The target is a DUF7673 domain-containing protein from Pseudomonadales.

Target sequence: MKTQTLTREEFIAQFIAKQEQERANCADMRKDPQACATVLWKLACGDTSGGRAASALLLSLWNNHFAANMRDVMGNLDIKHTEAVLGLLEHMGGGCWLERYLTQDQIVRVIDQWGEFHEVRRVRA

Starting nanobody, numbered sequentially: QVQLVESGGGLVQAGGSLRLSCAASGLAPFLGTMGWFRQAPGKEREFVAAITRDGNTKYADSVKGRFTISRDNSKNTQYLQMNSLKPEDTAVYYCAARWKSDFGTEEDYRYWGQGTQVTVSS

In silico complex, binder last:
């Protein structure tokens, strides 16, 4: 036998501990909505499934003309970015929305790449 | 929302000039491309001209050299200068817009004005 062999239970425990460490590493970002918005914006500028997810969240927090499916958002983001979503959401509402943390040029950048994917369609007149 | 309102249409004699304007409201500062389409009686709507946020332009062959599109982003307004007008230019002219900064095809333009009539008499 190998001198250092992990059981299935030990592998699962190491996996869980690593995820807990990743969340802990996000604590300072998680408490800073500007940092959360910036992290999500950088991902939204990419042409990936994570970019599509981040852009949906950001645009929906900017204007109700855009929508996000939260299962799709959270399902296509890694732990760092799901923590950024949660940290940003804690500061949304009550007159405080995304434009407090992102400039108009940053929002234009996301709209240019993703806006037509996330636009709410009106089926009535 | 985005609303588009055309103005400047009318009756003009062949060889004349006319300038169309399209004012955009609402989320207009975020529009990537604005353009013009036209539809003559009994014909399908056709592309005329478009301009992106960065100022790139595209023209239909039938209007190239006679029509000039421009855009004032500070006023969220685009303009179509139409010179050397011909009776064949008679149509309802529609302002259109999309979010992406790309010319695309007619089906990509989400927002449309109600149209303005241009009539060129011989």
């Amino acid at each position: 036998m190998k001198t250092q062999t992990l059981t299935r239970e030990e592998f699962i425990a190491q996996f869980i501990a690593k995820q807990e460490q990743e969340r802990a590493n996000c604590a300072d970002m998680r408490k800073d909505p500007q940092a959360c918005a910036t992290v999500l914006w950088k991902l939204a500028c990419g042409d990936t499934s994570g970019g599509r997810a981040a852009s949906a969240l950001l645009l929906s927090l900017w204007n109700n003309h855009f929508a996000a499916n939260m299962r799709d958002v959270m399902g296509n983001l890694d732990i760092k970015h799901t923590e950024a979503v949660l940290g940003l959401l804690e500061h949304m509402g009550g007159g405080c929305w995304l434009e407090r943390y992102l400039t108009q040029d940053q929002i234009v950048r996301v709209i240019d790449q993703w806006g037509e994917f996330h636009e709410v369609r009106r089926v009535r007149a | 929302q985005v609303q588009l309102v055309e103005s400047g249409g009318g009756l003009v004699q062949a060889g004349g000039s006319l300038r169309l304007s399209c004012a955009a409201s609402g989320l207009a500062p975020f529009l990537g491309t604005m353009g013009w389409f036209r539809q003559a009686p009994g014909k399908e709507r056709e592309f005329v001209a478009a301009i992106t946020r960065d100022g790139n332009t595209k023209y239909a062959d039938s209007v190239k050299g006679r029509f000039t599109i421009s855009r004032d982003n500070s006023k969220n307004t685009q303009y179509l200068q139409m010179n050397s007008l011909k009776p064949e230019d008679t149509a309802v002219y529609y302002c259109a817009a999309r979010w992406k900064s790309d010319f695309g095809t007619e089906e990509d333009y989400r927002y449309w004005g109600q149209g303005t009539q241009v009539t060129v008499s011989s």

All structures and outcomes here are computed predictions, and none has been checked by experiment.

## Variant 1: R53N + K100P + Y111F

In the starting binder, Arg53 rests against target Val108, the Lys100 backbone hydrogen-bonds to target Glu116, and Tyr111 hydrogen-bonds to target His65 and Glu119. The variant's predicted grip is far looser than before, with no reliable placement on the target. Proline lacks a backbone NH and phenylalanine a hydroxyl, so lost hydrogen bonds are plausible causes.

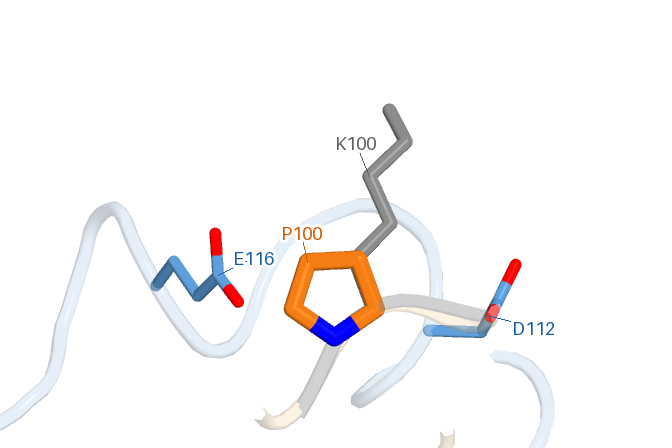
K100P overlaid on the parent's pose near target Asp112 and Glu116, with the old side chain gray, the new one orange and target residues blue. Throughout, dashed lines are the polar contacts of just the one model drawn; some don't hold up in repeat predictions, and the text doesn't count them.

## Variant 2: R53Y + Y111R

These replacements alter the binder's contact with target Val108 and its hydrogen bonds to His65 and Glu119. The variant likely ranks far below the parent, and its pose is uncertain. Arginine could in principle pair with Glu119, but may not reproduce the geometry of a hydroxyl held on a rigid ring.

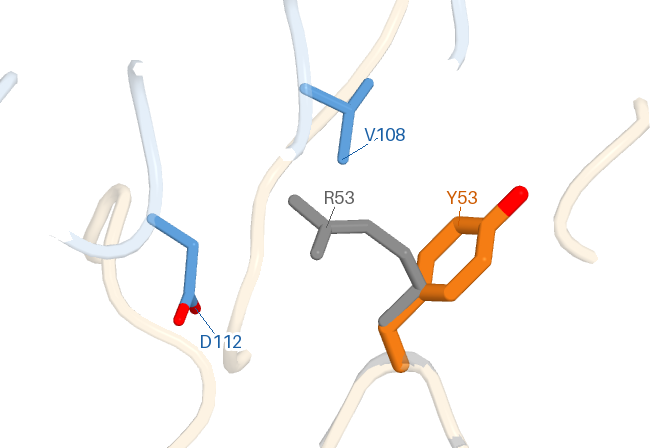
R53Y overlaid on the parent's pose beside target Val108 and Asp112.

## Variant 3: P29L + R98K + W99I

Binder Pro29 has no steady contact, while Arg98 forms a salt bridge with target Glu116. Binder Trp99 lies against target His65, Phe66, Ile111, Glu116 and Glu119, hydrogen-bonding to both glutamates. By the model's reckoning, this variant is a much weaker binder than the parent. No convincing complex forms; lysine's shorter reach or isoleucine's branching near the backbone could be responsible.

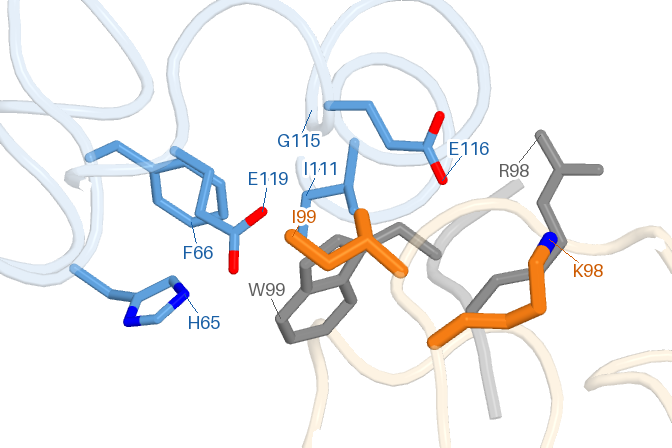
W99I + R98K with target His65, Phe66, Ile111, Glu116 and Glu119.

## Variant 4: P29A + W99L

Alanine replaces the binder's noncontacting Pro29, and leucine its broadly engaged Trp99. Relative to the parent, the pair strengthens the predicted association, and both replacements carry forward.

Leu99 gives up target His65 and the hydrogen bond to Glu119, but keeps the other contacts and adds Gly115. Binder Tyr111 now leans on target His65, while Ala29 stays unengaged. Leucine may fit this patch more comfortably, though removing proline could also help by relaxing CDR1.

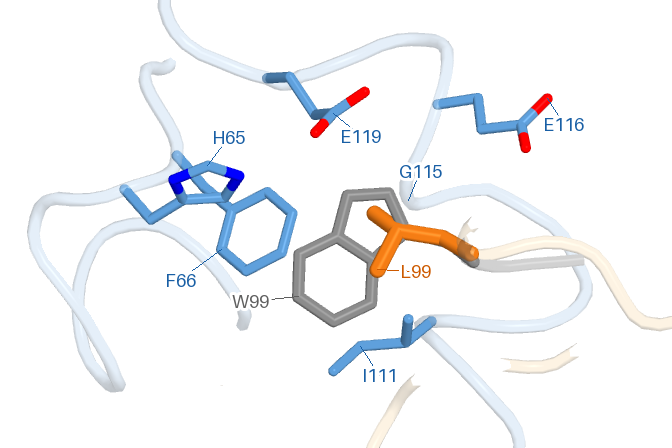
W99L among target His65, Phe66, Ile111, Gly115, Glu116 and Glu119.

## Variant 5: S101Y + Y109T

Binder Ser101 hydrogen-bonds through its backbone to target Asp112, whereas Tyr109 has no lasting contact. In the prediction, the variant seems to bind far less strongly than the parent and finds no dependable pose. Tyrosine may be too bulky where the backbone approaches so closely, or losing Tyr109 may unsettle CDR3.

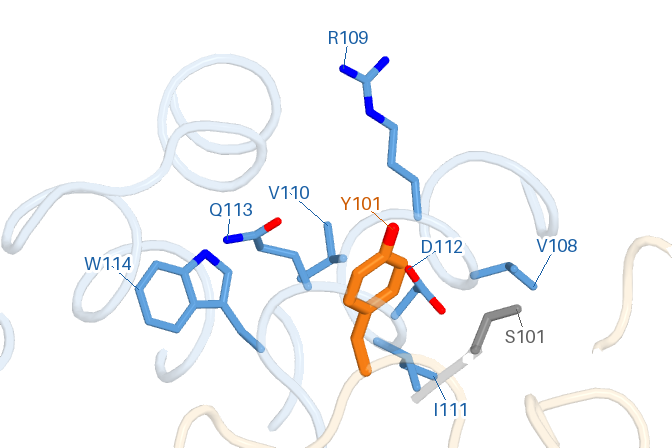
S101Y overlaid on the parent's pose along target Val108 to Trp114.

## Variant 6: R53S + Y111F

The parent's Arg53 touches target Val108 and now pairs with Asp112, and its Tyr111 hydrogen-bonds to target His65 and Glu119. These replacements sharply decrease predicted affinity, leaving the binding mode unresolved. Phenylalanine preserves the ring, which points to the missing hydroxyl, the missing arginine or both.

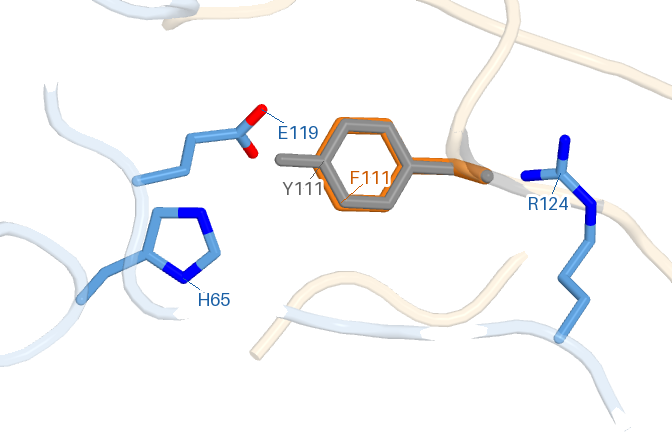
Y111F overlaid on the parent's pose near target His65, Glu119 and Arg124.

## Variant 7: A28S + A29M + F30I

Neither binder alanine has a steady contact, but Phe30 nestles against target Trp62, Gln104, Ile107, Val108 and Ile111. The variant's modelled grip is looser than the parent's.

Ser28 hydrogen-bonds to target Asn63, and Met29 covers target Trp62, Asn63, His65 and Phe66. However, Ile30 disengages, binder Leu27 loses target Trp62 and Asn63, and Leu99 loses its packing against target Glu116. CDR1 appears to shift, surrendering more useful packing than it gains.

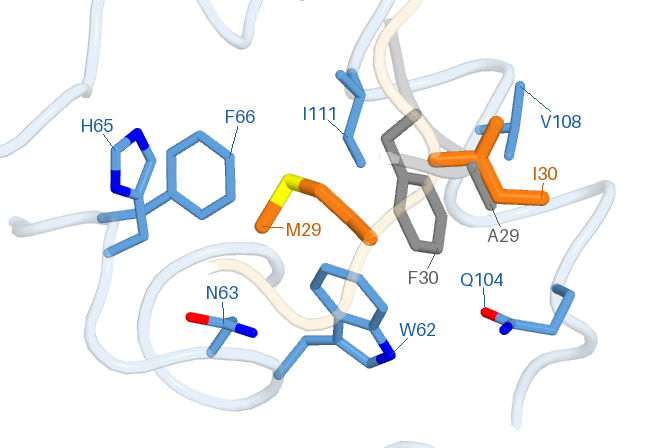
F30I + A29M with target Trp62, Asn63, His65, Phe66, Gln104, Val108 and Ile111.

## Variant 8: K58Y + R98G + L99Y

Binder Lys58 has no regular partner, Arg98 pairs with target Glu116, and Leu99 covers the patch around target Phe66 and Ile111. With these replacements, the binder is expected to rank far below the parent. Its placement is unreliable. Glycine removes the salt bridge and may loosen CDR3, while tyrosine may fit leucine's site poorly.

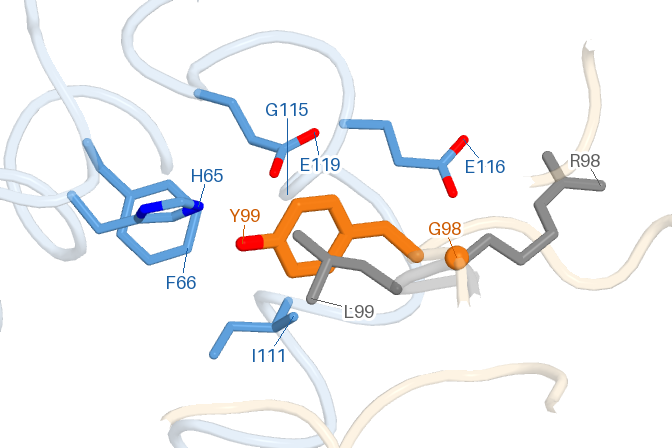
L99Y + R98G overlaid on the parent's pose near target Phe66, Ile111, Glu116 and Glu119.

## Variant 9: A29M + N56D

Neither Ala29 nor Asn56 of the binder consistently touches the target. By the model's reckoning, the variant is about as good a binder as the parent, which is retained. Met29 only grazes target Gln104 and Asp56 finds no partner, so the interface probably gains little.

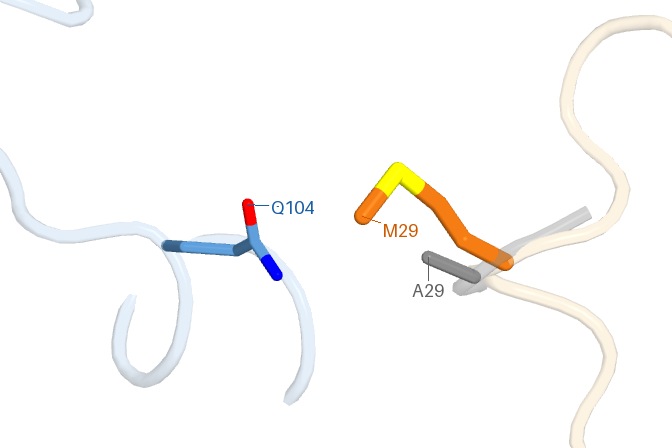
A29M beside target Gln104.

## Variant 10: Y109T + R110E

Binder Tyr109 is unengaged, but Arg110 forms a salt bridge with target Glu119 and hydrogen-bonds to the Glu116 backbone. Relative to the parent, the pair greatly weakens the computed association, and no trustworthy pose emerges. Glutamate facing two target glutamates suggests repulsion, although Y109T, shared with variant 5, may contribute.

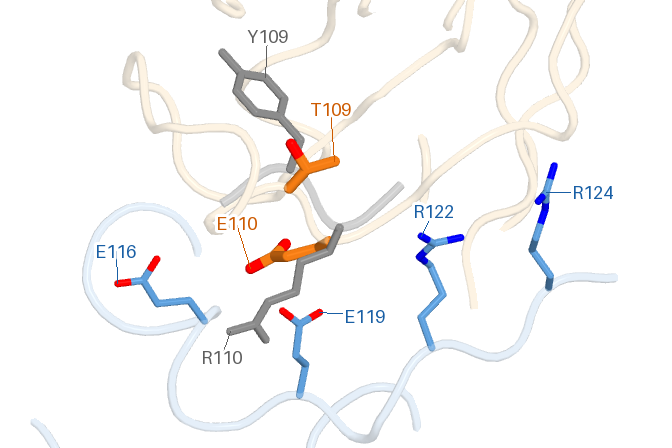
R110E + Y109T with target Glu116, Glu119, Arg122 and Arg124.

## Variant 11: S101N + Y111R

The binder's Ser101 backbone bonds to target Asp112, and its Tyr111 links target His65 and Glu119. As modelled, the variant seems to bind much less strongly than the parent. There are no reliable contacts to inspect, but this second setback involving Y111R suggests that positive charge cannot stand in for tyrosine.

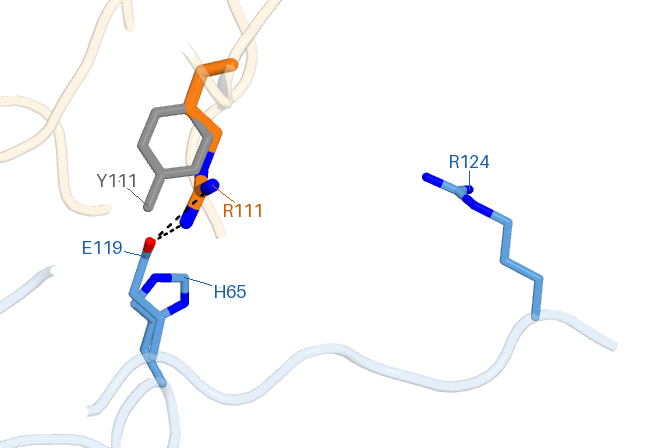
Y111R with target His65, Glu119 and Arg124.

## Variant 12: R98K + K100S + Y111K

Binder Arg98 and the Lys100 backbone both hold target Glu116, while Tyr111 engages target His65 and Glu119. Together the replacements steeply decrease predicted affinity, and the pose becomes doubtful. Lysine keeps arginine's charge but lacks its planar array of donors, and probably mimics tyrosine poorly too.

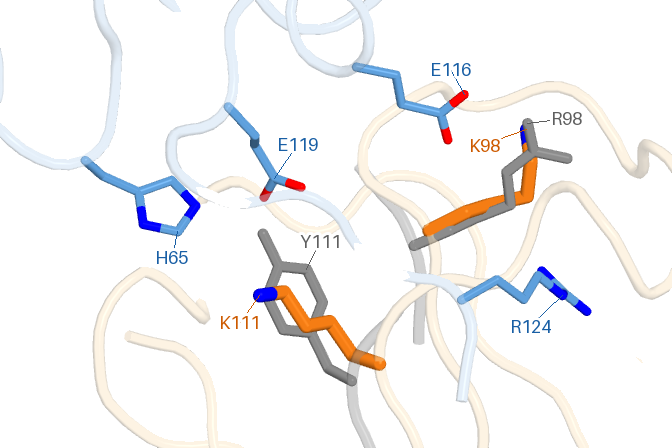
Y111K + R98K with target His65, Glu116, Glu119 and Arg124.

## Variant 13: A29M + F30I

This pair replaces the binder's unengaged Ala29 and its Phe30, which sits between target Trp62 and the helix bearing Val108 and Ile111. The predicted grip is tighter than before, and the variant becomes the parent.

Met29 meets target Trp62 and Gln104, while Ile30 reaches target Trp62, His65, Phe66 and Ile111. Binder Ser101 trades its backbone bond to target Asp112 for packing, and Tyr111 shifts its packing from target His65 to Glu119. The two new side chains seem to share the hydrophobic surface productively. Variant 7 differs only by Ser28, whose bond to target Asn63 may favor the less useful loop arrangement seen there.

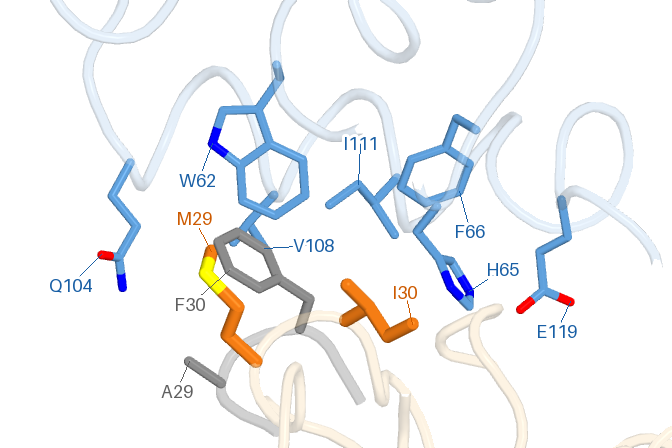
F30I + A29M among target Trp62, His65, Phe66, Gln104, Val108 and Ile111.

## Variant 14: A28S + T52N + E107D

None of the binder's Ala28, Thr52 and Glu107 has a steady target contact. With these replacements, the binder is predicted to rank above the parent, and all three carry forward.

The new residues are equally unengaged, with Ser28 making no steady bond to target Asn63 this time. Elsewhere, binder Lys100 gains a hydrogen bond to the target's Gln113 backbone, and Ser101 bonds to target Asp112 through both backbone and side chain. An indirect adjustment of CDR3 is plausible, but the contacts do not explain how it arises.

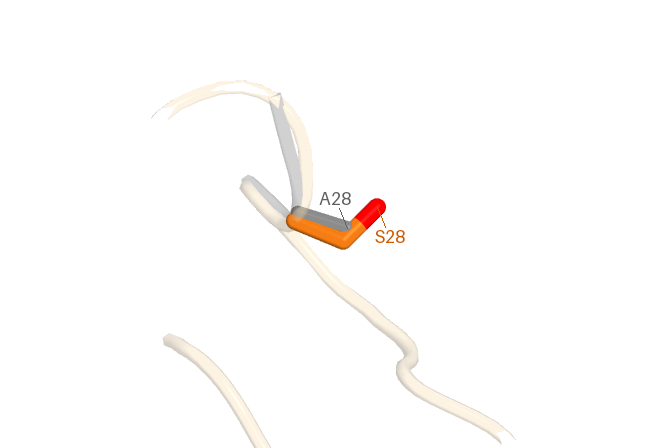
A28S, with no target residue close enough to draw.

## Variant 15: L27Y + Y111K

Binder Leu27 lies against target Trp62, Asn63 and His65, and Tyr111 still bonds to target His65 and Glu119. By the model's reckoning, the variant is a far weaker binder than the parent, without a credible pose. Tyr27 might crowd its site, but every variant lacking Tyr111 has fared similarly, so L27Y need not be at fault.

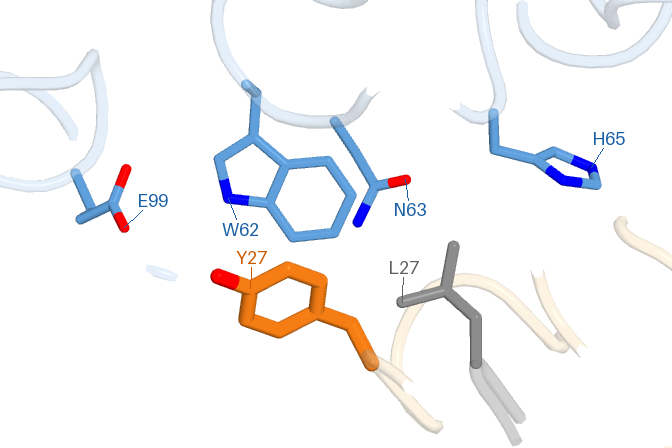
L27Y with target Trp62, Asn63, His65 and Glu99.

## Variant 16: R53E + R98E + R110Y

These three binder arginines form salt bridges with target Asp112, Glu116 and Glu119, respectively. Relative to the parent, replacing them severely weakens the predicted association. No well-defined complex remains, presumably because all three bridges are gone and two new carboxylates would face an acidic surface.

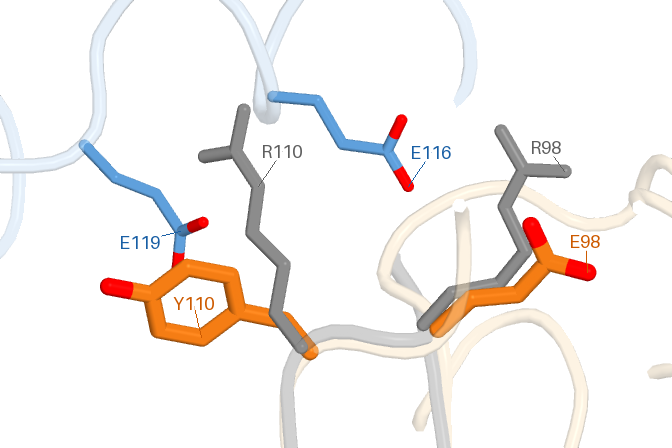
R110Y + R98E overlaid on the parent's pose near target Glu116 and Glu119.

## Variant 17: I30V + K100E

Binder Ile30 contacts target Trp62, His65, Phe66 and Ile111, while Lys100 engages target Gln113 and Glu116. The variant seems, computationally, to bind far less strongly than the parent and cannot be placed with confidence. Glu100 would probably be repelled by target Asp112 and Glu116, and the smaller valine may pack less fully.

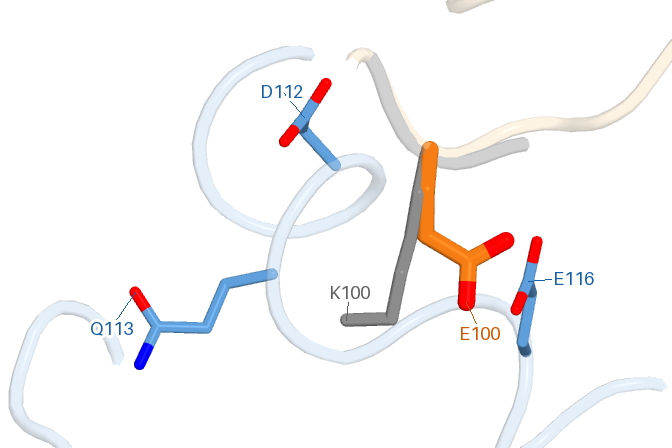
K100E overlaid on the parent's pose near target Asp112, Gln113 and Glu116.

## The resulting design

Variant 14 is the best overall, with a confidently modelled interface and much stronger predicted binding than the start. It carries A28S + P29M + F30I + T52N + W99L + E107D.

Final sequence: QVQLVESGGGLVQAGGSLRLSCAASGLSMILGTMGWFRQAPGKEREFVAAINRDGNTKYADSVKGRFTISRDNSKNTQYLQMNSLKPEDTAVYYCAARLKSDFGTEDDYRYWGQGTQVTVSS

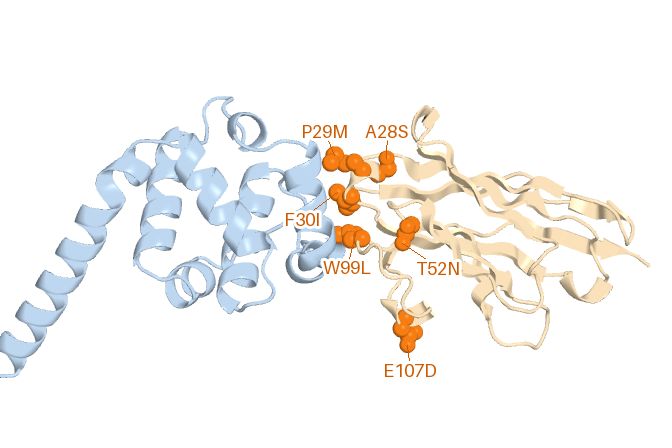
The final complex, with the target pale blue, the binder pale orange and side chains that differ from the start as orange spheres.

## What this target wants

The predictions favor aliphatic side chains over the target's Trp62, His65, Phe66 and Ile111 surface, supplied by binder Leu27, Met29, Ile30 and Leu99. Met29 and Ile30 are best treated as a pair whose placement depends on the surrounding sequence.

Along the target's acidic stretch, they favor binder Arg53, Arg98 and Arg110 opposite Asp112, Glu116 and Glu119. The binder's Lys100 and small, polar Ser101 add hydrogen bonds, and its Tyr111 links target His65 and Glu119.

They argue against acidic residues at binder positions 53, 98, 100 and 110, proline at 100, bulk at 101 and replacing Tyr111. Each warning comes from combined replacements, so the firmest guidance is the shared pattern: refine the hydrophobic packing while preserving the salt bridges and Tyr111's hydrogen bonds.